A binder for this site on an archaeal BrnT family toxin has to solve two chemical problems at once. It must cover exposed aromatic and aliphatic side chains, and it must accommodate the arginines, lysines and glutamates scattered among them.

The target sequence: MVNWNNLDLEFDKHAFKHGIKDYEIEQIFKGKIYKRKIYFNKELRYQVIGEVFGKLMMVIAVPLGNDRLNVFSARMAPEYKEIYDNKAK

The starting antibody Fv: VH: EVQLVQSGAEVKKPGESLKISCKGSGYIFDDYAIGWVRQMPGEGLEWLGIIDPLRSRTKYSPSFQGQVTISVDKSINTAYLHWSSLKASDTAMYFCARQPYETDDDDPGLPYERPWGQGTLVTVSS VL: EIQMTQSPSTLSASVGDRVTITCRASQSIGNELAWYQQKPGKAPKLLIYKASRLQSGVPSRFSASGSGTEFTLTISGLQPDDFATYYCQQDDVERQAFGQGTKVEIK

A model of the two together, with the target as the first chain:
Amino acid sequence: MVNWNNLDLEFDKHAFKHGIKDYEIEQIFKGKIYKRKIYFNKELRYQVIGEVFGKLMMVIAVPLGNDRLNVFSARMAPEYKEIYDNKAK
Amino acid sequence: EVQLVQSGAEVKKPGESLKISCKGSGYIFDDYAIGWVRQMPGEGLEWLGIIDPLRSRTKYSPSFQGQVTISVDKSINTAYLHWSSLKASDTAMYFCARQPYETDDDDPGLPYERPWGQGTLVTVSS
Amino acid sequence: EIQMTQSPSTLSASVGDRVTITCRASQSIGNELAWYQQKPGKAPKLLIYKASRLQSGVPSRFSASGSGTEFTLTISGLQPDDFATYYCQQDDVERQAFGQGTKVEIK
């Protein structure tokens, strides 16, 4: 169980491939977010959608335990606007 | 626009190696799995396996485990299907398809797309 | 492993007809089923996902229902563009199986 109010983020080297900076990624988790669990072959990842500077962004991260996440991807995600508006908290 | 562009048709002999490609564009390659599907002449669709480019994890159909290798090169947004030694029974059309990850969240407001590549015809004949 | 069985294997119909294709799973798959349309020499095109949800851009004459082990695809008012082969698919990322296909032919 992740404590979303007290996260420690690590970044994979590819996390910045799409131009989202580390401070922007950290800011995503401090605001209103929509999050869900996604899986590949039973491997859990979190997909997190948040708004930073009026732009909708998405993060994919893997839990490391002890309220730590390893961020693998961050990018602009305007296609998630509907779910974000309806479900983000 | 989202596109999956596959490499061209191949004519090979039994015992030769082959690697065919599927290049993704118009989307963030790391965000989706890439599956491979086979269709033998005049027959239906068969799932071969799938790869997660985020962490380079693979899952194979039990029927094809050990017969092919699926891989990615994230630097060029490309997935591969590879045979070390082709058989005549490998003659088929091969498709790649982008697939969303499995999720517990079934909200209809989530985006959903299943783009496919155009297919690569592989002919293996003696 | 899950087996997906379609019926019928071949169906002859006329423009304007209502056609129904059935897909049966060997064990429950909940709503994790997709329907595809395929024409010769072309990649499959997604029609329906999550058993009943119409993909964007697919005509409303296509509909589908079912859950668990029994699923149907219905085409109401068959059009010339609808003569094709249709496949159901267990739509689990980690484990996928296709039905054998249903060819819809002009009568």

Heavy and light chain residues carry the prefixes H: and L:, target residues have none, and numbering runs sequentially along each chain. All structures and outcomes here come from computational prediction, not measurement. Each mutant is compared with the working design, the best one so far.

H:Ala33 grazes Phe40, and H:Glu102 makes a backbone-to-backbone hydrogen bond with Tyr39. Does H:A33G with H:E102I improve binding? No, predicted binding is far worse, and no reliable pose emerges. Isoleucine keeps the backbone groups for that bond, so the cause may be its branched shape, glycine's flexibility, or both.

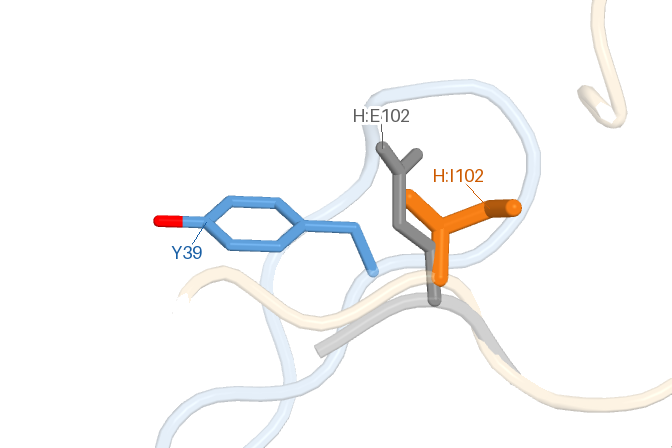
H:E102I beside Tyr39, with the old side chain in gray, the new one in orange and the target in blue. The close-ups each come from a single predicted structure, whose polar contacts are dashed; the text follows the consensus of the predictions, so the two can differ.

H:Asp52 touches Phe40 and forms a salt bridge with Arg45. L:Glu94 lies against Phe40, Asn41 and Lys42, hydrogen bonding to the Asn41 backbone. Does the H:D52V, L:E94M mutant gain or lose affinity? It is predicted to lose a great deal, and its placement is uncertain. Removing two carboxylates near basic residues is a plausible reason.

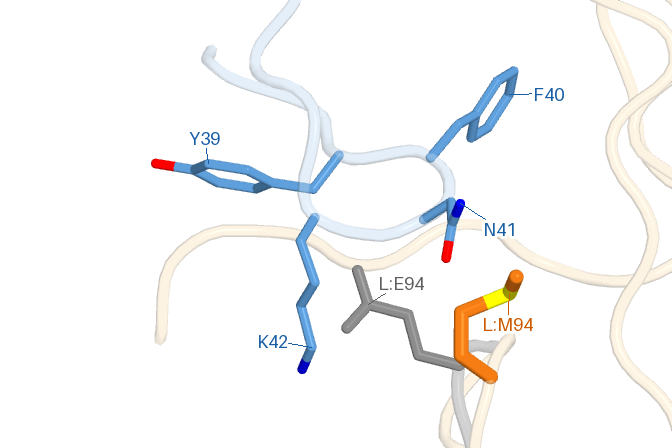
L:E94M with Phe40, Asn41 and Lys42.

Is binding lower or higher after H:D52P and H:D104E, which replace the partner of Arg45 and an aspartate hydrogen bonded to Tyr39? Much lower, by prediction, with no settled pose. Proline cannot form the salt bridge and may distort CDR-H2, though the longer acid could also contribute.

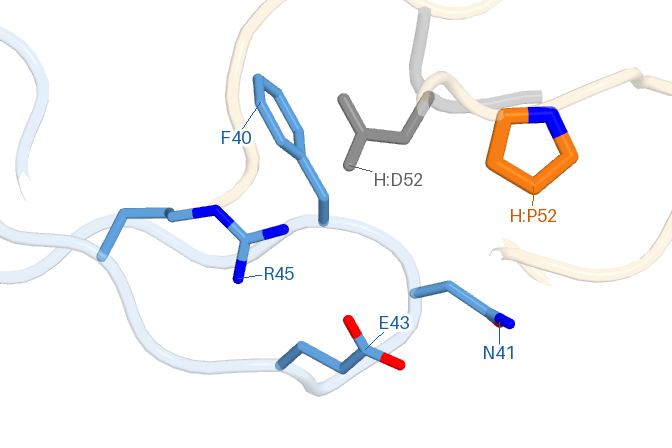
H:D52P with Phe40, Glu43 and Arg45.

H:Asp31 pairs with Arg75, while H:Tyr101 rests on Ile38 and Phe40. Do H:D31K and H:Y101W improve binding? No, modelled binding falls sharply and the docking becomes unclear. Lysine would bring a positive charge toward Arg75, and tryptophan may be too bulky.

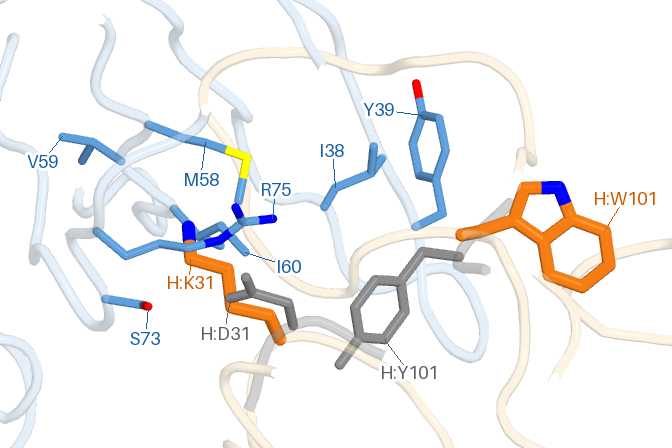
H:Y101W and H:D31K overlaid on the earlier pose, with Ile38, Tyr39 and Arg75.

H:Ile28 leans on His18 and Arg75. H:Asp105 hydrogen bonds to Tyr34 and touches Arg36. Is affinity gained or lost with H:I28T and H:D105Q? The prediction is a large loss, without a trustworthy pose. Glutamine gives up a negative charge beside Arg36, which may matter, but threonine's share is unknown.

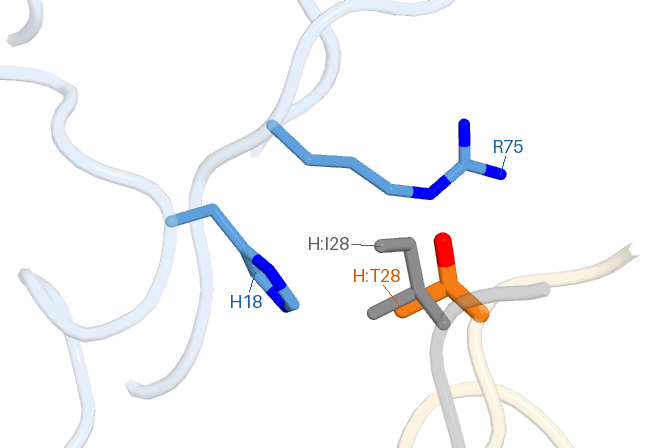
H:I28T with His18 and Arg75.

H:Leu54 and H:Arg55 both contact Arg45 and Phe72, and H:Arg55 also bridges to Glu43. Is binding lower or higher after H:L54M and H:R55Y? Neither: it is predicted to be essentially the same, so the working design stays. Methionine keeps leucine's contacts, while tyrosine only brushes Arg45 and Val62. Losing the salt bridge may be offset by removing a positive charge next to Arg45.

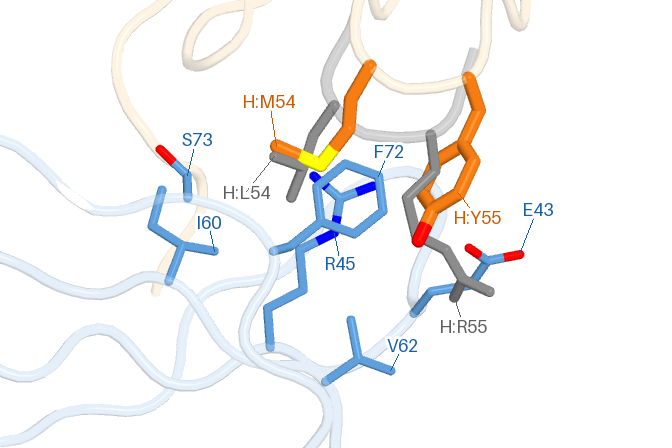
H:R55Y and H:L54M with Glu43, Arg45, Val62 and Phe72.

H:Lys59 just reaches Asn41, and H:Leu110 nestles among Tyr34, Arg36, Tyr80 and Ile83. Does H:K59G with H:L110R improve binding? No, computed binding is worse and the pose is doubtful. A largely hydrophobic patch that already holds an arginine seems a poor home for another.

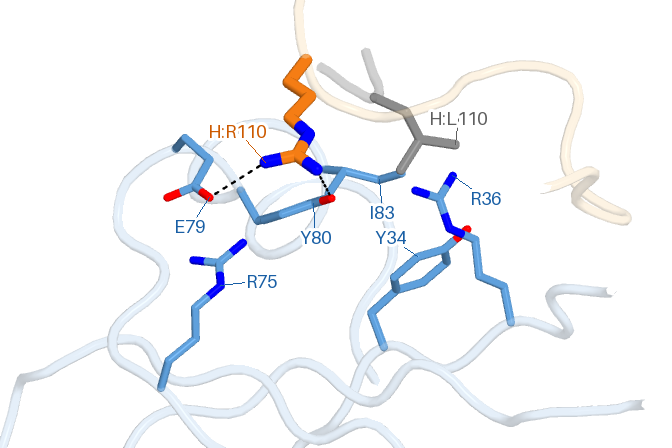
H:L110R with Tyr34, Arg36, Tyr80 and Ile83.

Does affinity rise or fall when H:L110P changes that same leucine and H:R57Y replaces an arginine that touches Phe40 and pairs with Glu43? It is expected to fall steeply, and the complex cannot be placed reliably. Tyrosine forfeits the salt bridge, and proline probably fills the patch less well than leucine.

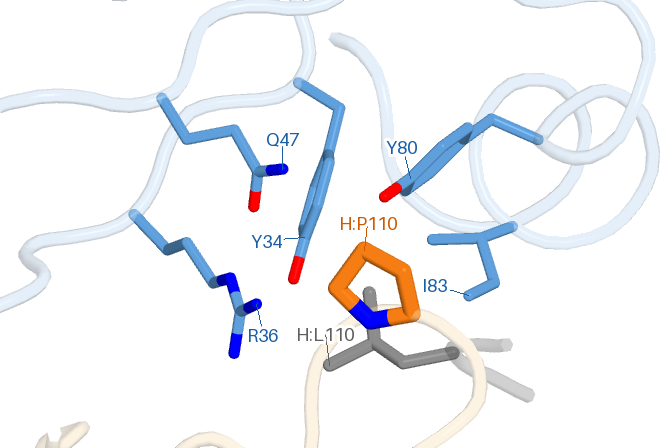
H:L110P with Tyr34, Arg36, Tyr80 and Ile83.

H:Asp31 is the partner of Arg75, whereas H:Tyr32 has no consistent target contact. Is binding lower or higher after H:D31N and H:Y32I? Far lower in the prediction, with no clear pose. Asparagine keeps aspartate's shape but not its charge, suggesting that the charge matters, although H:Tyr32 might support the loop.

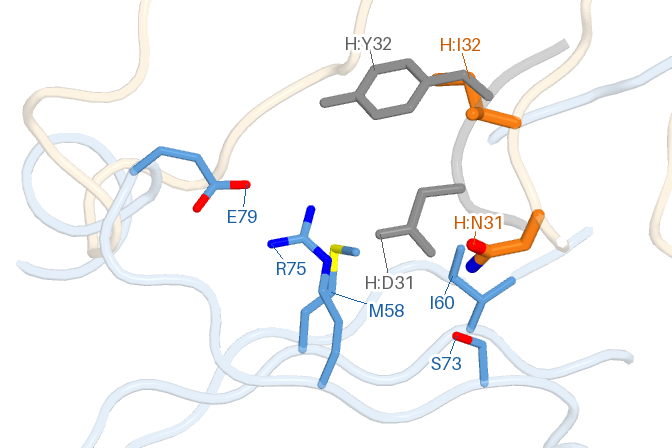
H:D31N and H:Y32I overlaid on the earlier pose, with Met58, Ile60 and Arg75.

Do H:I28T and H:Y101H, which alter the contacts with His18 and Arg75 and with Ile38 and Phe40, improve binding? No, predicted binding is much worse, and the geometry is unresolved. Histidine offers less hydrophobic surface than tyrosine, but threonine has now appeared in two large losses, so either could be responsible.

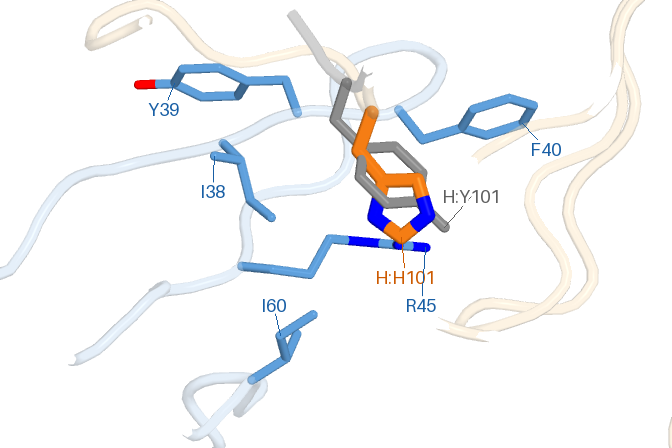
H:Y101H overlaid on the earlier pose, with Ile38, Phe40 and Arg45.

H:Leu54 sits against Arg45 and Phe72, and H:Pro111 against Glu79 and Tyr80. Does the H:L54M, H:P111L mutant gain or lose affinity? It loses predicted affinity and has no dependable pose. Methionine was tolerated alongside H:R55Y, so suspicion falls on removing the proline, which may hold CDR-H3 in shape.

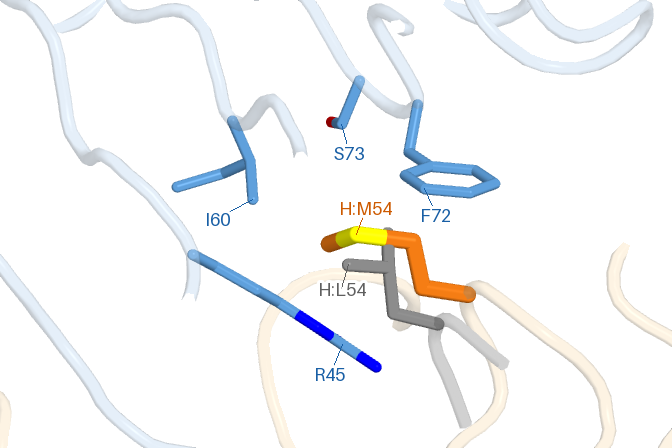
H:L54M with Arg45, Ile60 and Phe72.

Is binding lower or higher after H:Y101R and H:D104E, which replace the ring on Ile38 and Phe40 and the acid bonded to Tyr39? Modelled binding is much lower, with the placement again uncertain. Arginine would put charge on a hydrophobic surface near Arg45, though H:D104E also featured in an earlier large loss.

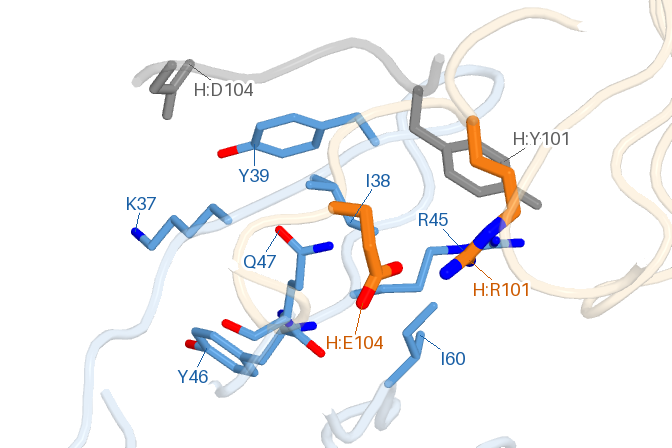
H:Y101R and H:D104E overlaid on the earlier pose, with Ile38, Tyr39 and Arg45.

H:Asp31 bridges to Arg75, and H:Ala33 makes only glancing contact with Phe40. Do H:D31E and H:A33L improve binding? Yes, according to the prediction, and this mutant becomes the working design. Glutamate keeps the salt bridge and adds packing against Met58 and Arg75, while leucine now presses on Phe40. Both seem to extend existing interactions, outweighing losses such as the bridge from H:Asp30 to Lys17.

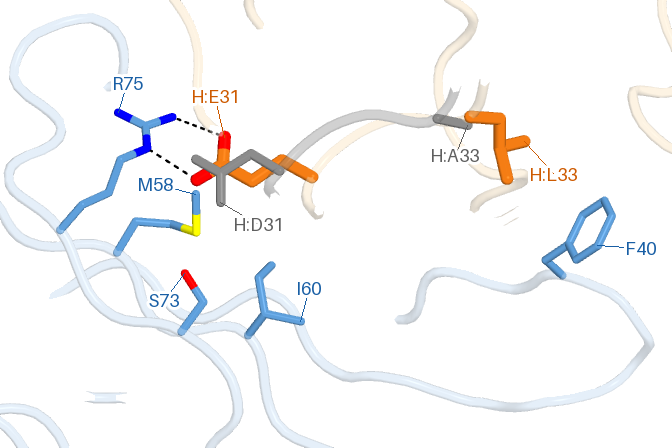
H:D31E and H:A33L with Phe40, Met58 and Arg75.

H:Ile28 contacts His18 and Arg75, and H:Asp52 pairs with Arg45 while lying close to the like-charged Glu43. Is affinity gained or lost with H:I28S and H:D52E? A gain is predicted, and both mutations carry forward. Serine still touches Arg75, and glutamate retains Phe40 and Arg45 without the close approach to Glu43. H:Glu31 also picks up a hydrogen bond to Tyr80. Reduced repulsion may help, but the two mutations cannot be separated.

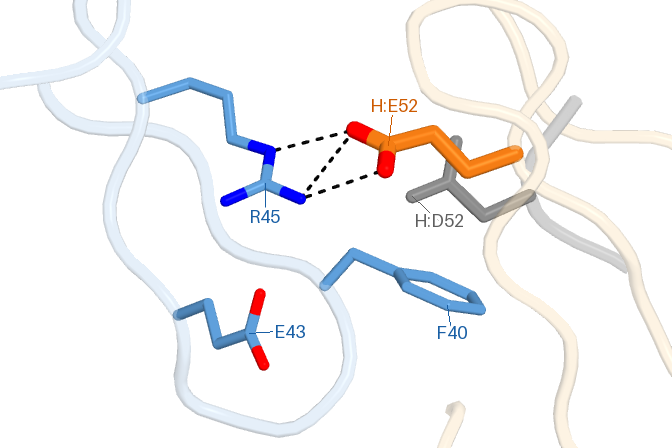
H:D52E with Phe40, Glu43 and Arg45.

H:Leu33 now rests on Phe40, and H:Asp104 touches and hydrogen bonds to Tyr39. Is binding lower or higher after H:L33G and H:D104Y? Much lower, as computed. Glycine loses contact with the target, and tyrosine touches Tyr39 without the hydrogen bond. Neighboring H:Thr103 also loses its bond to the Lys37 backbone. Uncovering part of Phe40 and loosening these strand contacts could both be costly.

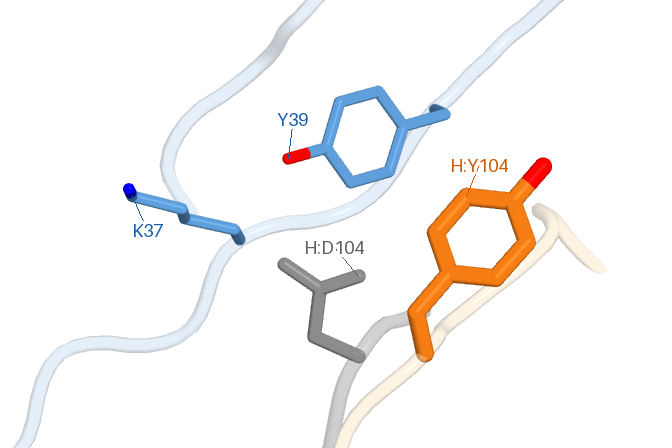
H:D104Y with Lys37 and Tyr39.

In the working design, H:Asp30 pairs with Lys17 and hydrogen bonds to Ser73, while H:Glu52 engages Phe40 and Arg45. Do H:D30Q and H:E52D improve binding? No, the predicted effect is roughly neutral, and neither is kept. Glutamine only skims His14 and Phe72, and aspartate holds Arg45 but sits near Glu43 again. New bonds from H:Ser28 to Ser73 and H:Arg55 to Glu43 may compensate.

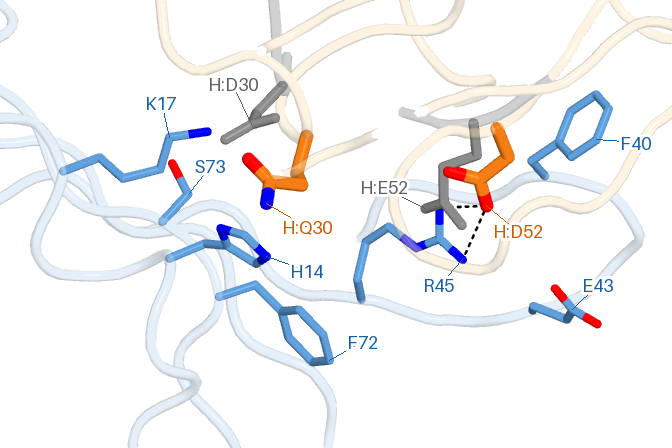
H:E52D and H:D30Q with Lys17, Glu43, Arg45 and Ser73.

H:Phe29 makes no lasting target contact, and H:Glu52 still meets Phe40 and Arg45. Does the H:F29A, H:E52D mutant gain or lose affinity? It gains predicted affinity and becomes the working design. Alanine makes no steady contact either, and aspartate keeps the salt bridge despite nearby Glu43. H:Ser28 now hydrogen bonds to His18, and H:Glu31 packs against Arg75. CDR-H1 may have resettled, but the contacts do not clearly explain the gain.

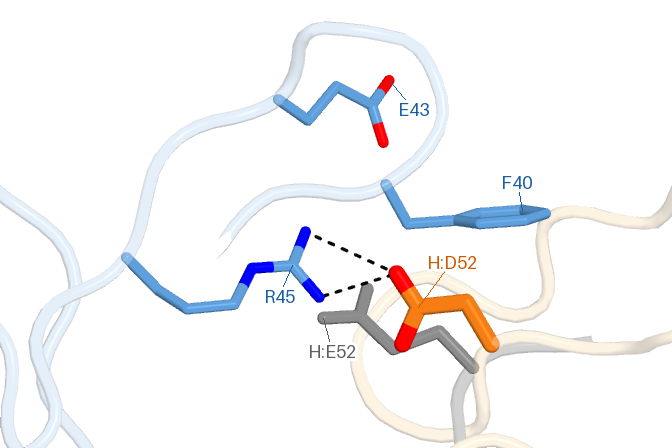
H:E52D with Phe40, Glu43 and Arg45.

H:Tyr101 now touches Ile38, Tyr39, Phe40 and Arg45, hydrogen bonding to the arginine, while H:Glu102 lies along Tyr39 with its backbone bond. Is binding lower or higher after H:Y101W and H:E102F? It is predicted to be far lower. The pose shifts: tryptophan contacts Ile38, Arg45 and Ile60 but loses Tyr39, Phe40 and the hydrogen bond, and phenylalanine makes no stable contact. The bulkier pair probably pushes CDR-H3 off the strand.

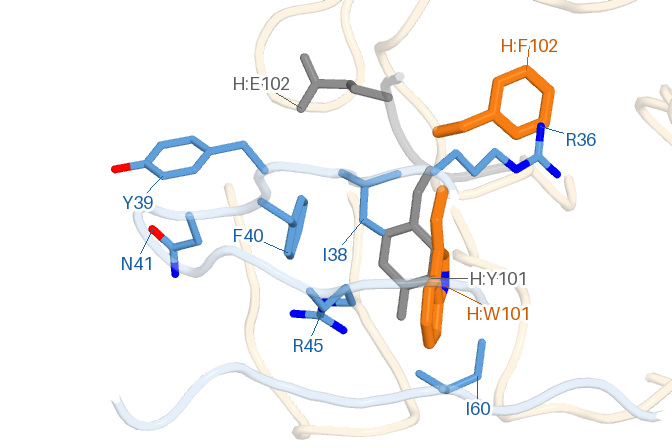
H:Y101W and H:E102F with Ile38, Tyr39, Phe40 and Arg45.

The best design overall carries H:I28S, H:F29A, H:D31E and H:A33L, with position 52 back at aspartate. It is predicted to bind far better than the start, through a confidently modelled interface.

Its sequence: VH: EVQLVQSGAEVKKPGESLKISCKGSGYSADEYLIGWVRQMPGEGLEWLGIIDPLRSRTKYSPSFQGQVTISVDKSINTAYLHWSSLKASDTAMYFCARQPYETDDDDPGLPYERPWGQGTLVTVSS VL: EIQMTQSPSTLSASVGDRVTITCRASQSIGNELAWYQQKPGKAPKLLIYKASRLQSGVPSRFSASGSGTEFTLTISGLQPDDFATYYCQQDDVERQAFGQGTKVEIK

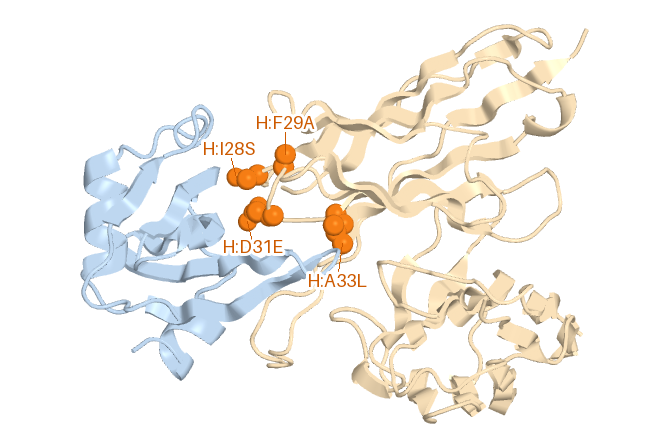
The final complex, with the target in pale blue, the binder in pale orange and side chains changed from the start as orange spheres.

What does this target want? Mutations always came in pairs, so lessons about single positions remain inferences. The predictions favor surrounding Phe40 with H:Leu33, H:Ile50 and H:Tyr101, supported by H:Arg57, H:Lys59, L:Val93 and L:Glu94. They also favor acids facing the target's arginines: glutamate at H:31 for Arg75, and aspartate or glutamate at H:52 for Arg45.

In CDR-H3, the favored arrangement keeps H:Glu102 and H:Thr103 bonded to the strand backbone, aspartates at H:104, H:105 and H:107, and H:Leu110 and H:Pro111 against the patch around Tyr80. There appears to be more freedom at H:30, H:54 and H:55, and small residues suit H:28 and H:29 in the final combination, although both mutants with threonine at H:28 fared badly.

The predictions argue against neutralizing or reversing the acids that meet Arg45 and Arg75, putting glycine at H:33, replacing H:Tyr101 with tryptophan, histidine or arginine, and placing arginine or proline at H:110.